Fitting a helical minibinder to a DjlA domain

How can a small protein cover a greasy patch that has charged residues all around it? This site, on a co-chaperone DjlA N-terminal domain-containing protein from Phyllobacteriaceae, offered leucines, alanines and phenylalanine bordered by arginines and glutamates. A binder had to bury the nonpolar surface without leaving polar groups short of partners.

Target: MVGRTSFGFLGRFGRSADLRAFDEGLRRCDVHPAQVPEGAKLAAVRLVQQFSPDATALPDAAYREAASLLAFCIQGEARLGEILGPEEAALLSHRLQAATDSEGRLDAALVLLALHAGLVSPDVRAEFSLRIVQE

Starting binder, 94 residues: RRMDLSKSHLRSLVEEIVEFLREHGFDDAAEELEADFDREVFDSDGDPKELARAFKELIRSVKPKVEERLEDEGDRETFEELTLAAIAYAAAFA

The predicted pose of the binder on its target:
């Protein structure tokens, strides 16, 4: 069972489609998927599934929304404002702030994933006071 | 949707790491992780924040025993996926 530890319950079929949806979300935010470590993207996909009541029927939008938050961590509000418009970038900024206030457990986990994977830009770390709490 | 920390979810995450370790010849590390998880997390009476912190520290203690000895890049990526997902999940409740 080569892929069983990577998917949990679905096997490999759903994983490649889910990763594709996540990668499309990154591309929409001008983040090239090849520039994000594969392990981090797969961990993000797993977290979306882990926080969902029915992982077998997750819509592509769930993965794209997770990817948008990760992309915000990478790019910052100013850059996403240029790509998506200032209103969309401000909504993502508010969403990240809510995640740091322990609202929306999936989003908190995604931000912490980005921190531990080294994906959060220095400007975002400073603006949101994000710190890696090493043991 | 708000979720509470679940010991069964933590066990599921640990079991995936344990199986990976056994599959790649790290039987001693796998046995130690299982025993430490049961003692320090699953059977512990700590509150959710304490359990999340103990779990995160446990996963972090495994990485140096294994990470540098995985020569295949795909295996390293899988190990990173499993440990990152586990740490991030638990850290969201700490």

All structures and outcomes here were computed by a model, and none was measured. At the start, binder helix 4 lay across target A43, F51, L112, L113 and H116, with helices 1 and 3 alongside. Each step mutated the binder and was compared with the best design so far.

Step 1. L82K and A91H, both in helix 4, made the design far less likely to bind, by the model. L82 had grazed target R46, and A91 had rested on target L112. The variant could not be placed reliably. Lysine near arginine might have been repelled, or histidine might have crowded L112, but the pair could not be separated. Both were dropped.

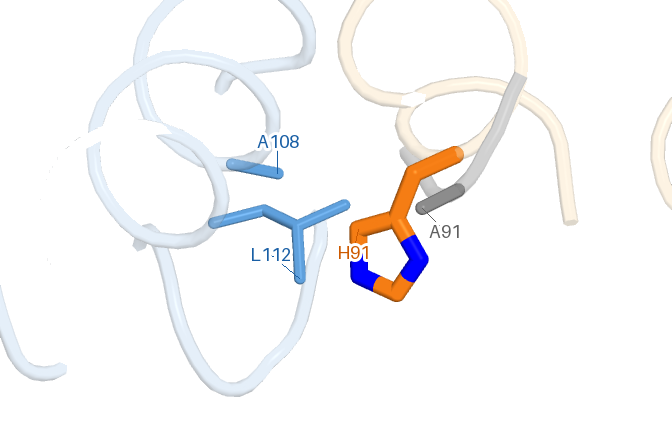
A91H near target A108 and L112, with the old side chain gray, the new one orange and target residues blue. Throughout, dashed lines are the polar contacts of just the one model drawn; the description keeps to bonds found in a majority of the models.

Step 2. With E81N in helix 4, predicted binding was much weaker. The glutamate had formed salt bridges with target R15 and R46 while lying against G39, L42 and A43. No dependable pose emerged for asparagine, which plausibly gave up the charge pairing while still putting a polar group against a nonpolar surface. E81 stayed.

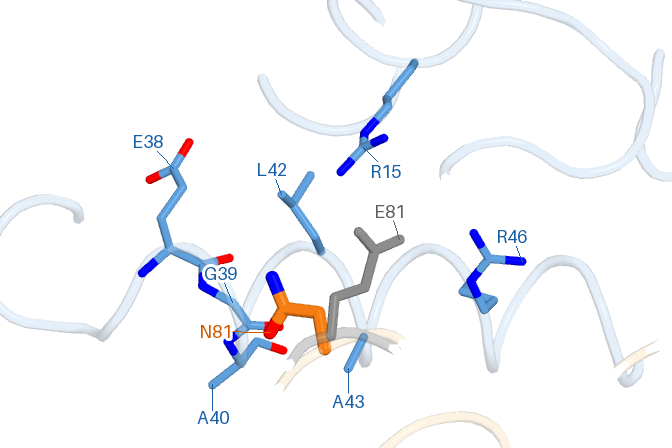
E81N, overlaid on the earlier pose, with target R15, G39, L42, A43 and R46.

Step 3. E81A and A91Q, both in helix 4, raised predicted affinity greatly. A81 lost the salt bridges but still sat against target G39 and L42, where a methyl group could be buried cheaply. Q91 kept the contact with target L112 and reached H116, forming a hydrogen bond. Neither mutation could be credited alone, although the salt bridges were evidently dispensable in this combination. Both were carried forward.

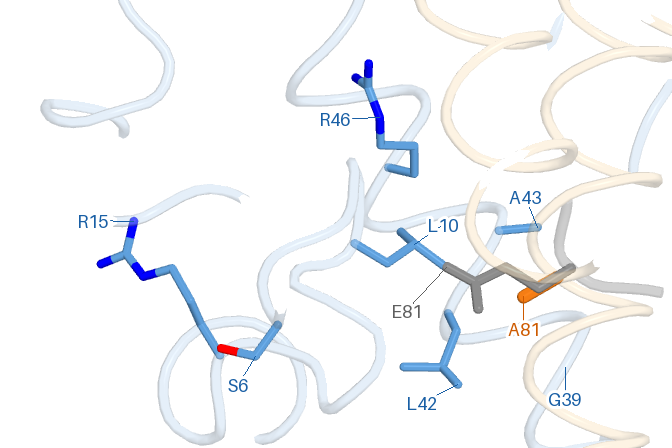
E81A with target R15, G39, L42, A43 and R46.

Step 4. R2E in the N-terminal loop and E57R in helix 3 were predicted to destabilize the complex severely. R2 had hydrogen-bonded to the backbone of target E103 and lain along G104 and R105. E2 made a salt bridge with R105, while R57 lost its predecessor's contact with target E135. The binder shifted, breaking the backbone hydrogen bond from its M3 to target G104. The new salt bridge apparently did not cover these losses, and the pair was discarded.

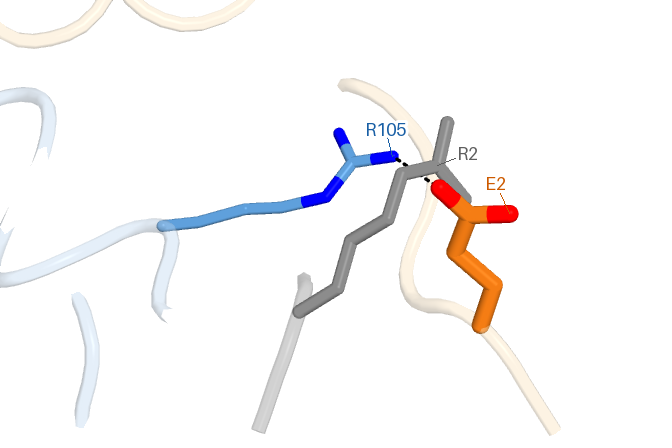
R2E beside target R105, with the old binder overlaid on the new pose.

Step 5. E77R in helix 4 lowered predicted affinity. E77 had leaned on target E38, so reversing its charge might have seemed helpful. The arginine, however, only brushed E38 and G39 and formed no salt bridge. It was not kept.

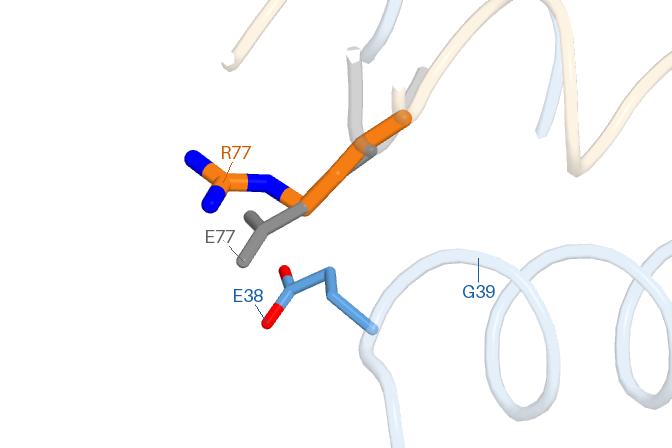
E77R with target E38 and G39.

Step 6. Predicted binding became far weaker with E16K in helix 1 and R60H in helix 3. E16 had been loosely near target G8, F9 and R46, and R60 had hydrogen-bonded to target H116. The model found no convincing arrangement for the variant. Lysine may have repelled R46, or the shorter histidine may have failed to reach H116. Neither was retained.

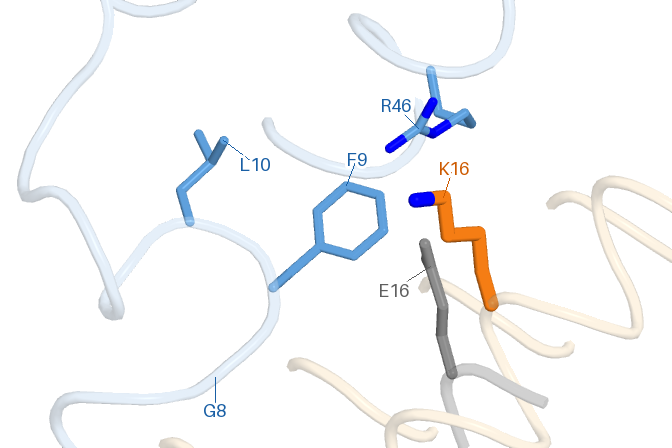
E16K with target G8, F9, L10 and R46.

Step 7. R1K in the N-terminal loop and F93Y in helix 4 left the design much less likely to bind, by the model. R1 had skimmed target G104 and R105, whereas K1 found no lasting partner. F93 had rested on target G104, and tyrosine lay against F51 and R105 instead. Binder R2 and M3 also lost contacts with G104, suggesting that these conservative swaps together loosened the hold on that loop. Both were set aside.

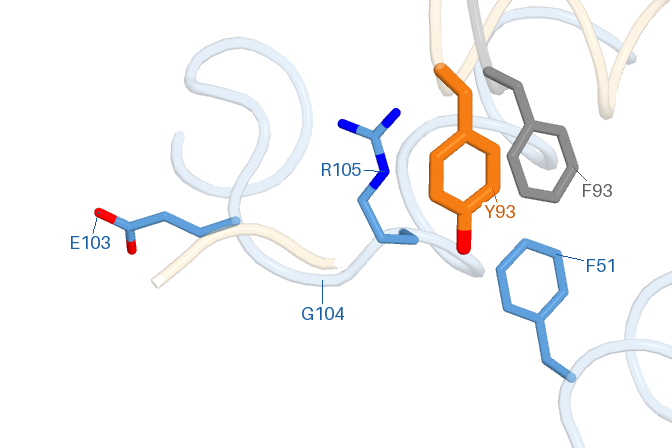
F93Y with target F51, E103, G104 and R105.

Step 8. F20D in helix 1 was predicted to destabilize the complex. F20 had made only a glancing contact with target R12, and the aspartate met F7 instead of pairing with that arginine. The pose moved, separating binder R2 from target E103 and G104, and binder M3 from target F51. The phenylalanine may have supported the binder's own packing, and it stayed.

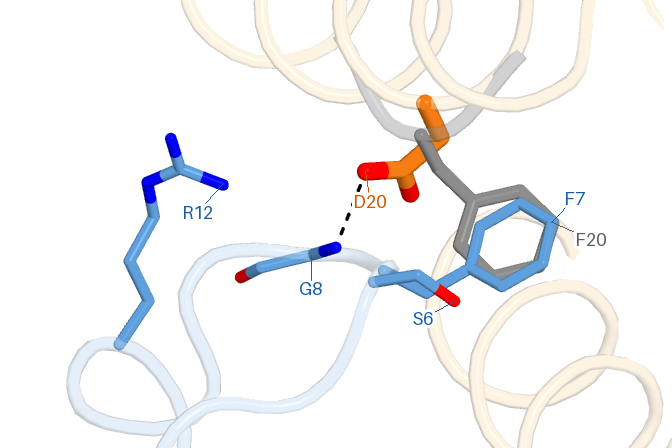
F20D with target S6, F7, G8 and R12.

Step 9. Predicted affinity fell sharply with A92L in helix 4. A92 had nestled against target A108 and A109, its backbone hydrogen-bonded to that of G104. Leucine added contact with target F51, but the binder shifted and both residue 92 and M3 lost their backbone bonds to G104. The space was probably too tight for a larger side chain, so alanine remained.

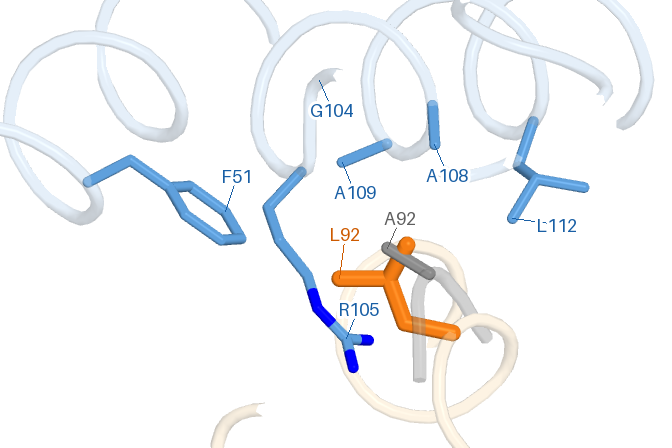
A92L with target F51, G104, A108 and A109.

Step 10. E57D in helix 3 left predicted binding about the same. Shortening the side chain reduced its contact with target E135 to a light touch. That meeting of two acidic residues seemingly contributed little, and E57 was kept.

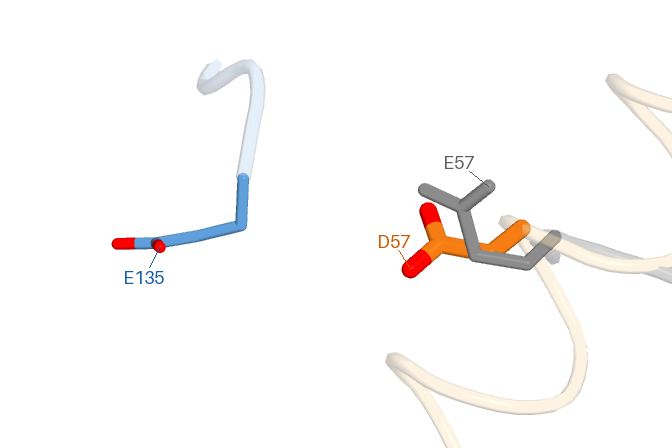
E57D beside target E135.

Step 11. With H9Q in helix 1, predicted binding was stronger. Histidine had scarcely reached target Q50, whereas the glutamine made hydrogen bonds with it, including one to its backbone. A flexible amide that can both donate and accept probably suited this polar edge. Binder L13 also settled against Q50, and L84 against target A40 and A43, although R2 lost some packing. Q9 joined the best design so far.

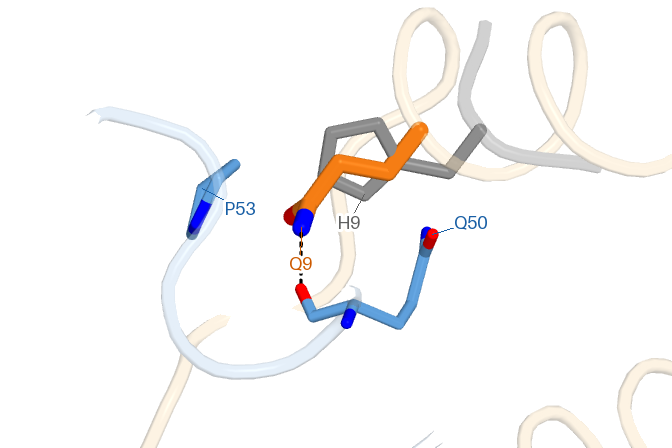
H9Q with target Q50 and P53.

Step 12. R2P in the N-terminal loop made no appreciable difference to predicted affinity. Proline gave up the hydrogen bond to the backbone of target E103 and the contact with R105. Elsewhere, binder K56 and Q91 gained hydrogen bonds to the backbone of target V133, perhaps compensating. R2 thus appeared replaceable in this design, but the mutation was not adopted.

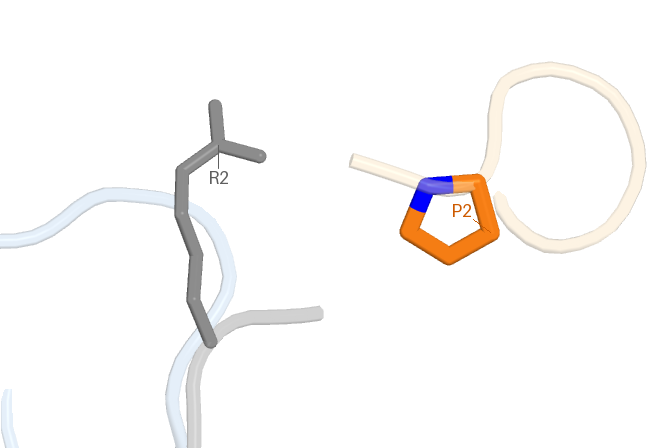
R2P, with the old binder overlaid on the new pose and no target residue near enough to draw.

Step 13. E16Y in helix 1 and Y89F in helix 4 weakened predicted binding considerably. Y16 exchanged a salt bridge with target R46 for a hydrogen bond and lay against F9 and R12. F89 touched target L47, Q50 and F51 just as tyrosine had. Binder M3, E77 and L84 each lost a contact. The missing charge was a plausible cause, though the missing hydroxyl at 89 could not be excluded. Both mutations were dropped.

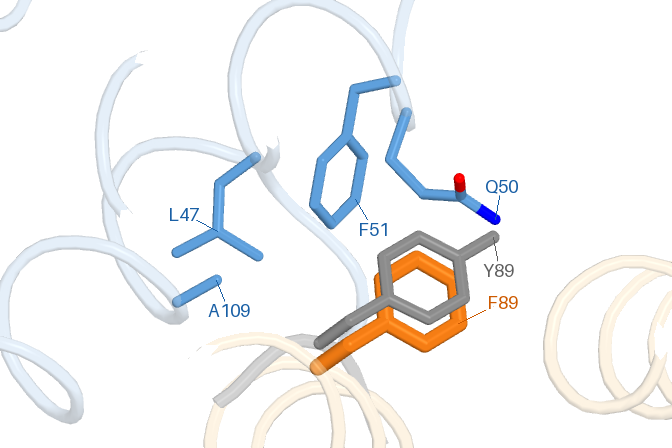
Y89F with target L47, Q50, F51 and A109.

Step 14. E77R, tried again in helix 4 with Q9 now present, left the design about as likely to bind, by the model. This time the arginine rested on target E38, still without a salt bridge. Binder Q9 gained contacts with target Q50 and P53, while A81 and A88 lost some packing. The contacts did not clearly explain the difference from step 5, and E77 stayed.

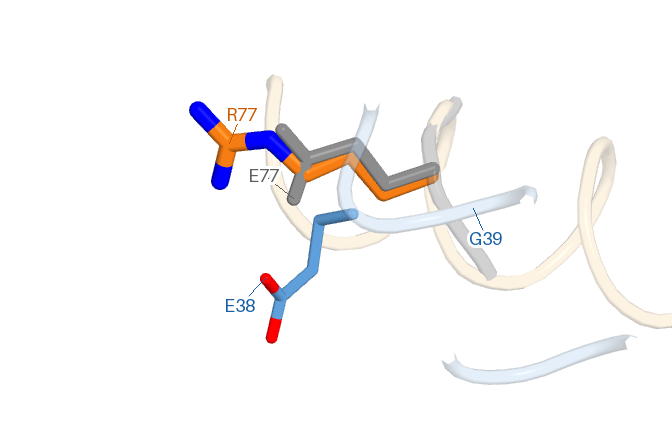
E77R in the Q9 design, with target E38 and G39.

Step 15. E77A in helix 4 was predicted to stabilize the complex. Alanine kept the contact with target E38 without placing like charges together. Since arginine had also removed the negative charge without benefit, small size probably mattered too. Helix 1 engaged further, with S12 hydrogen-bonding to target Q50, L13 meeting R46 and E16 pairing with R12, although binder L84 left target A40 and A43. A77 was carried forward.

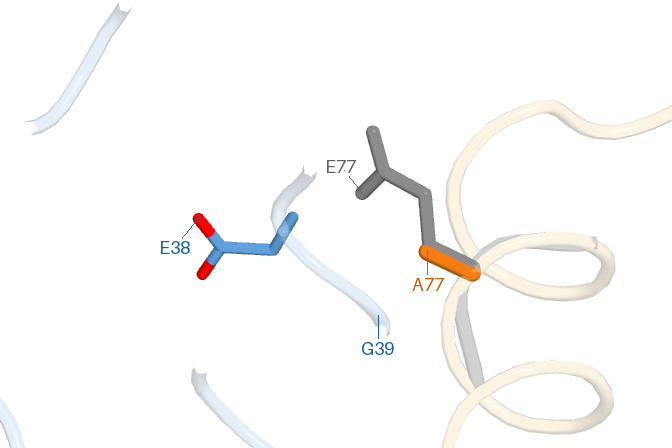
E77A with target E38 and G39.

Step 16. A92R in helix 4 made the design far less likely to bind, by the model. Alanine had fitted against target A108 and A109 with a backbone bond to G104, and the variant had no trustworthy pose. As with leucine, bulk was the likely problem, perhaps compounded by a positive charge near target R105. A92 stayed.

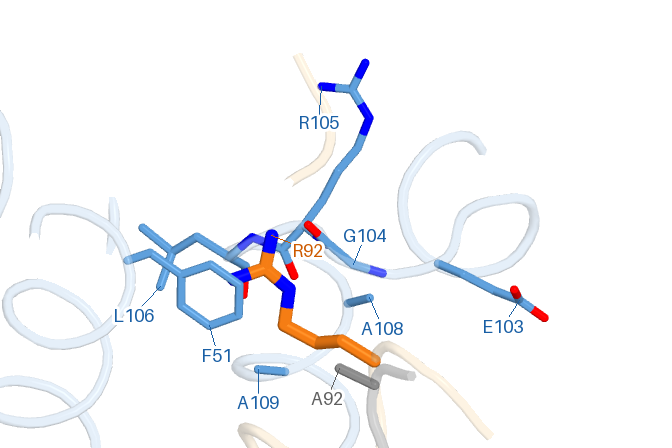
A92R, overlaid on the earlier pose, with target F51, G104, R105, A108 and A109.

Step 17. Predicted affinity was lower with L13M in helix 1 and I87G in helix 4. Methionine retained leucine's contact with target Q50 but not R46. Glycine removed the side chain that had covered target H116, and the hydrogen bond from binder Q91 to H116 also vanished. Lost packing, or glycine's tendency to loosen helices, could have been responsible, but neither mutation was tested alone. Both were discarded.

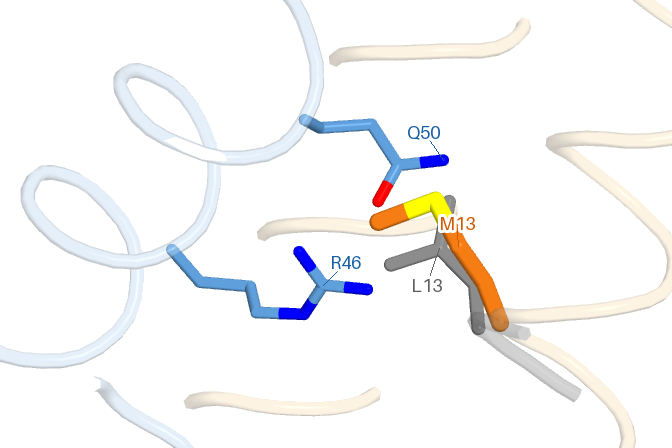
L13M with target R46 and Q50.

Step 18. A88V in helix 4 gave weaker predicted binding. Valine kept alanine's contacts with target L112 and L113 and added L47 and A109. Yet binder R2, S12 and E16 lost contacts with target R105, Q50 and R12, respectively. The branched side chain may have wedged the surfaces apart at a spot that alanine already filled. A88 was retained.

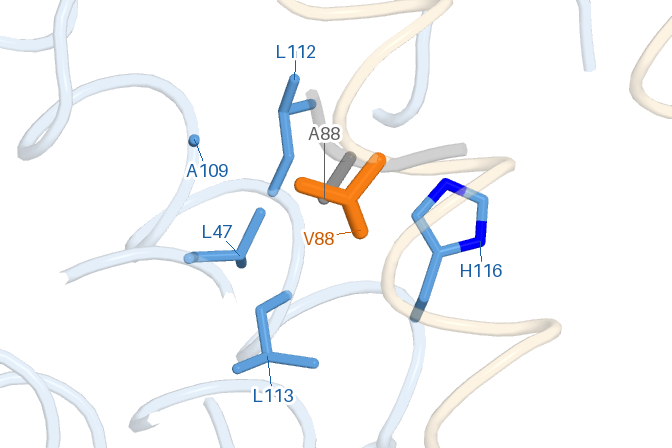
A88V with target L47, A109, L112, L113 and H116.

The best design overall came from step 15 and carried H9Q, E77A, E81A and A91Q. Its predicted binding was far stronger than that of the starting binder, and its interface was modelled with confidence.

Final binder: RRMDLSKSQLRSLVEEIVEFLREHGFDDAAEELEADFDREVFDSDGDPKELARAFKELIRSVKPKVEERLEDEGDRATFEALTLAAIAYAQAFA

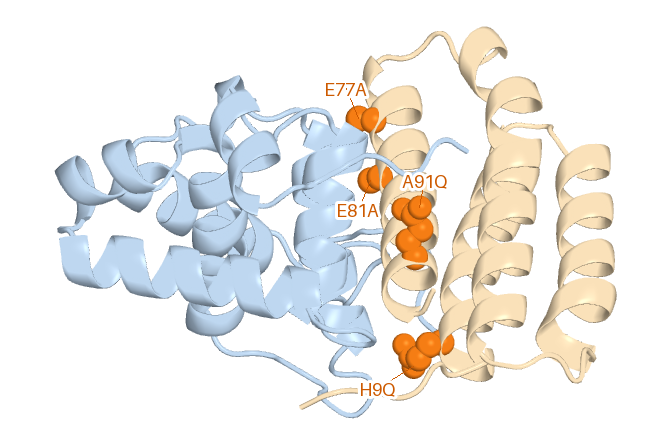
The final complex, with the target pale blue, the binder pale orange and side chains that differ from the start as orange spheres.

The predictions favored a close-fitting helix 4 with small side chains facing the target. Alanine suited binder position 77 beside target E38, position 88 against L112 and L113, and position 92 against A108 and A109. Alanine at 81, over target G39, L42 and A43, was favored together with glutamine at 91, which reached H116. Larger binder residues flanked these, with L84 and I87 on target H116, and Y89 and F93 on F51.

At the edges, the predictions favored polar groups with a partner in reach: binder Q9 and S12 at target Q50, and acidic E16 between target R12 and R46, though E16 was never mutated alone. The better designs also kept backbone hydrogen bonds from binder M3 and A92 to target G104. The changes to avoid, by the model, were extra bulk at 88 or 92, asparagine at 81 and aspartate at 20. An added contact or salt bridge was no sure gain when the surrounding fit suffered.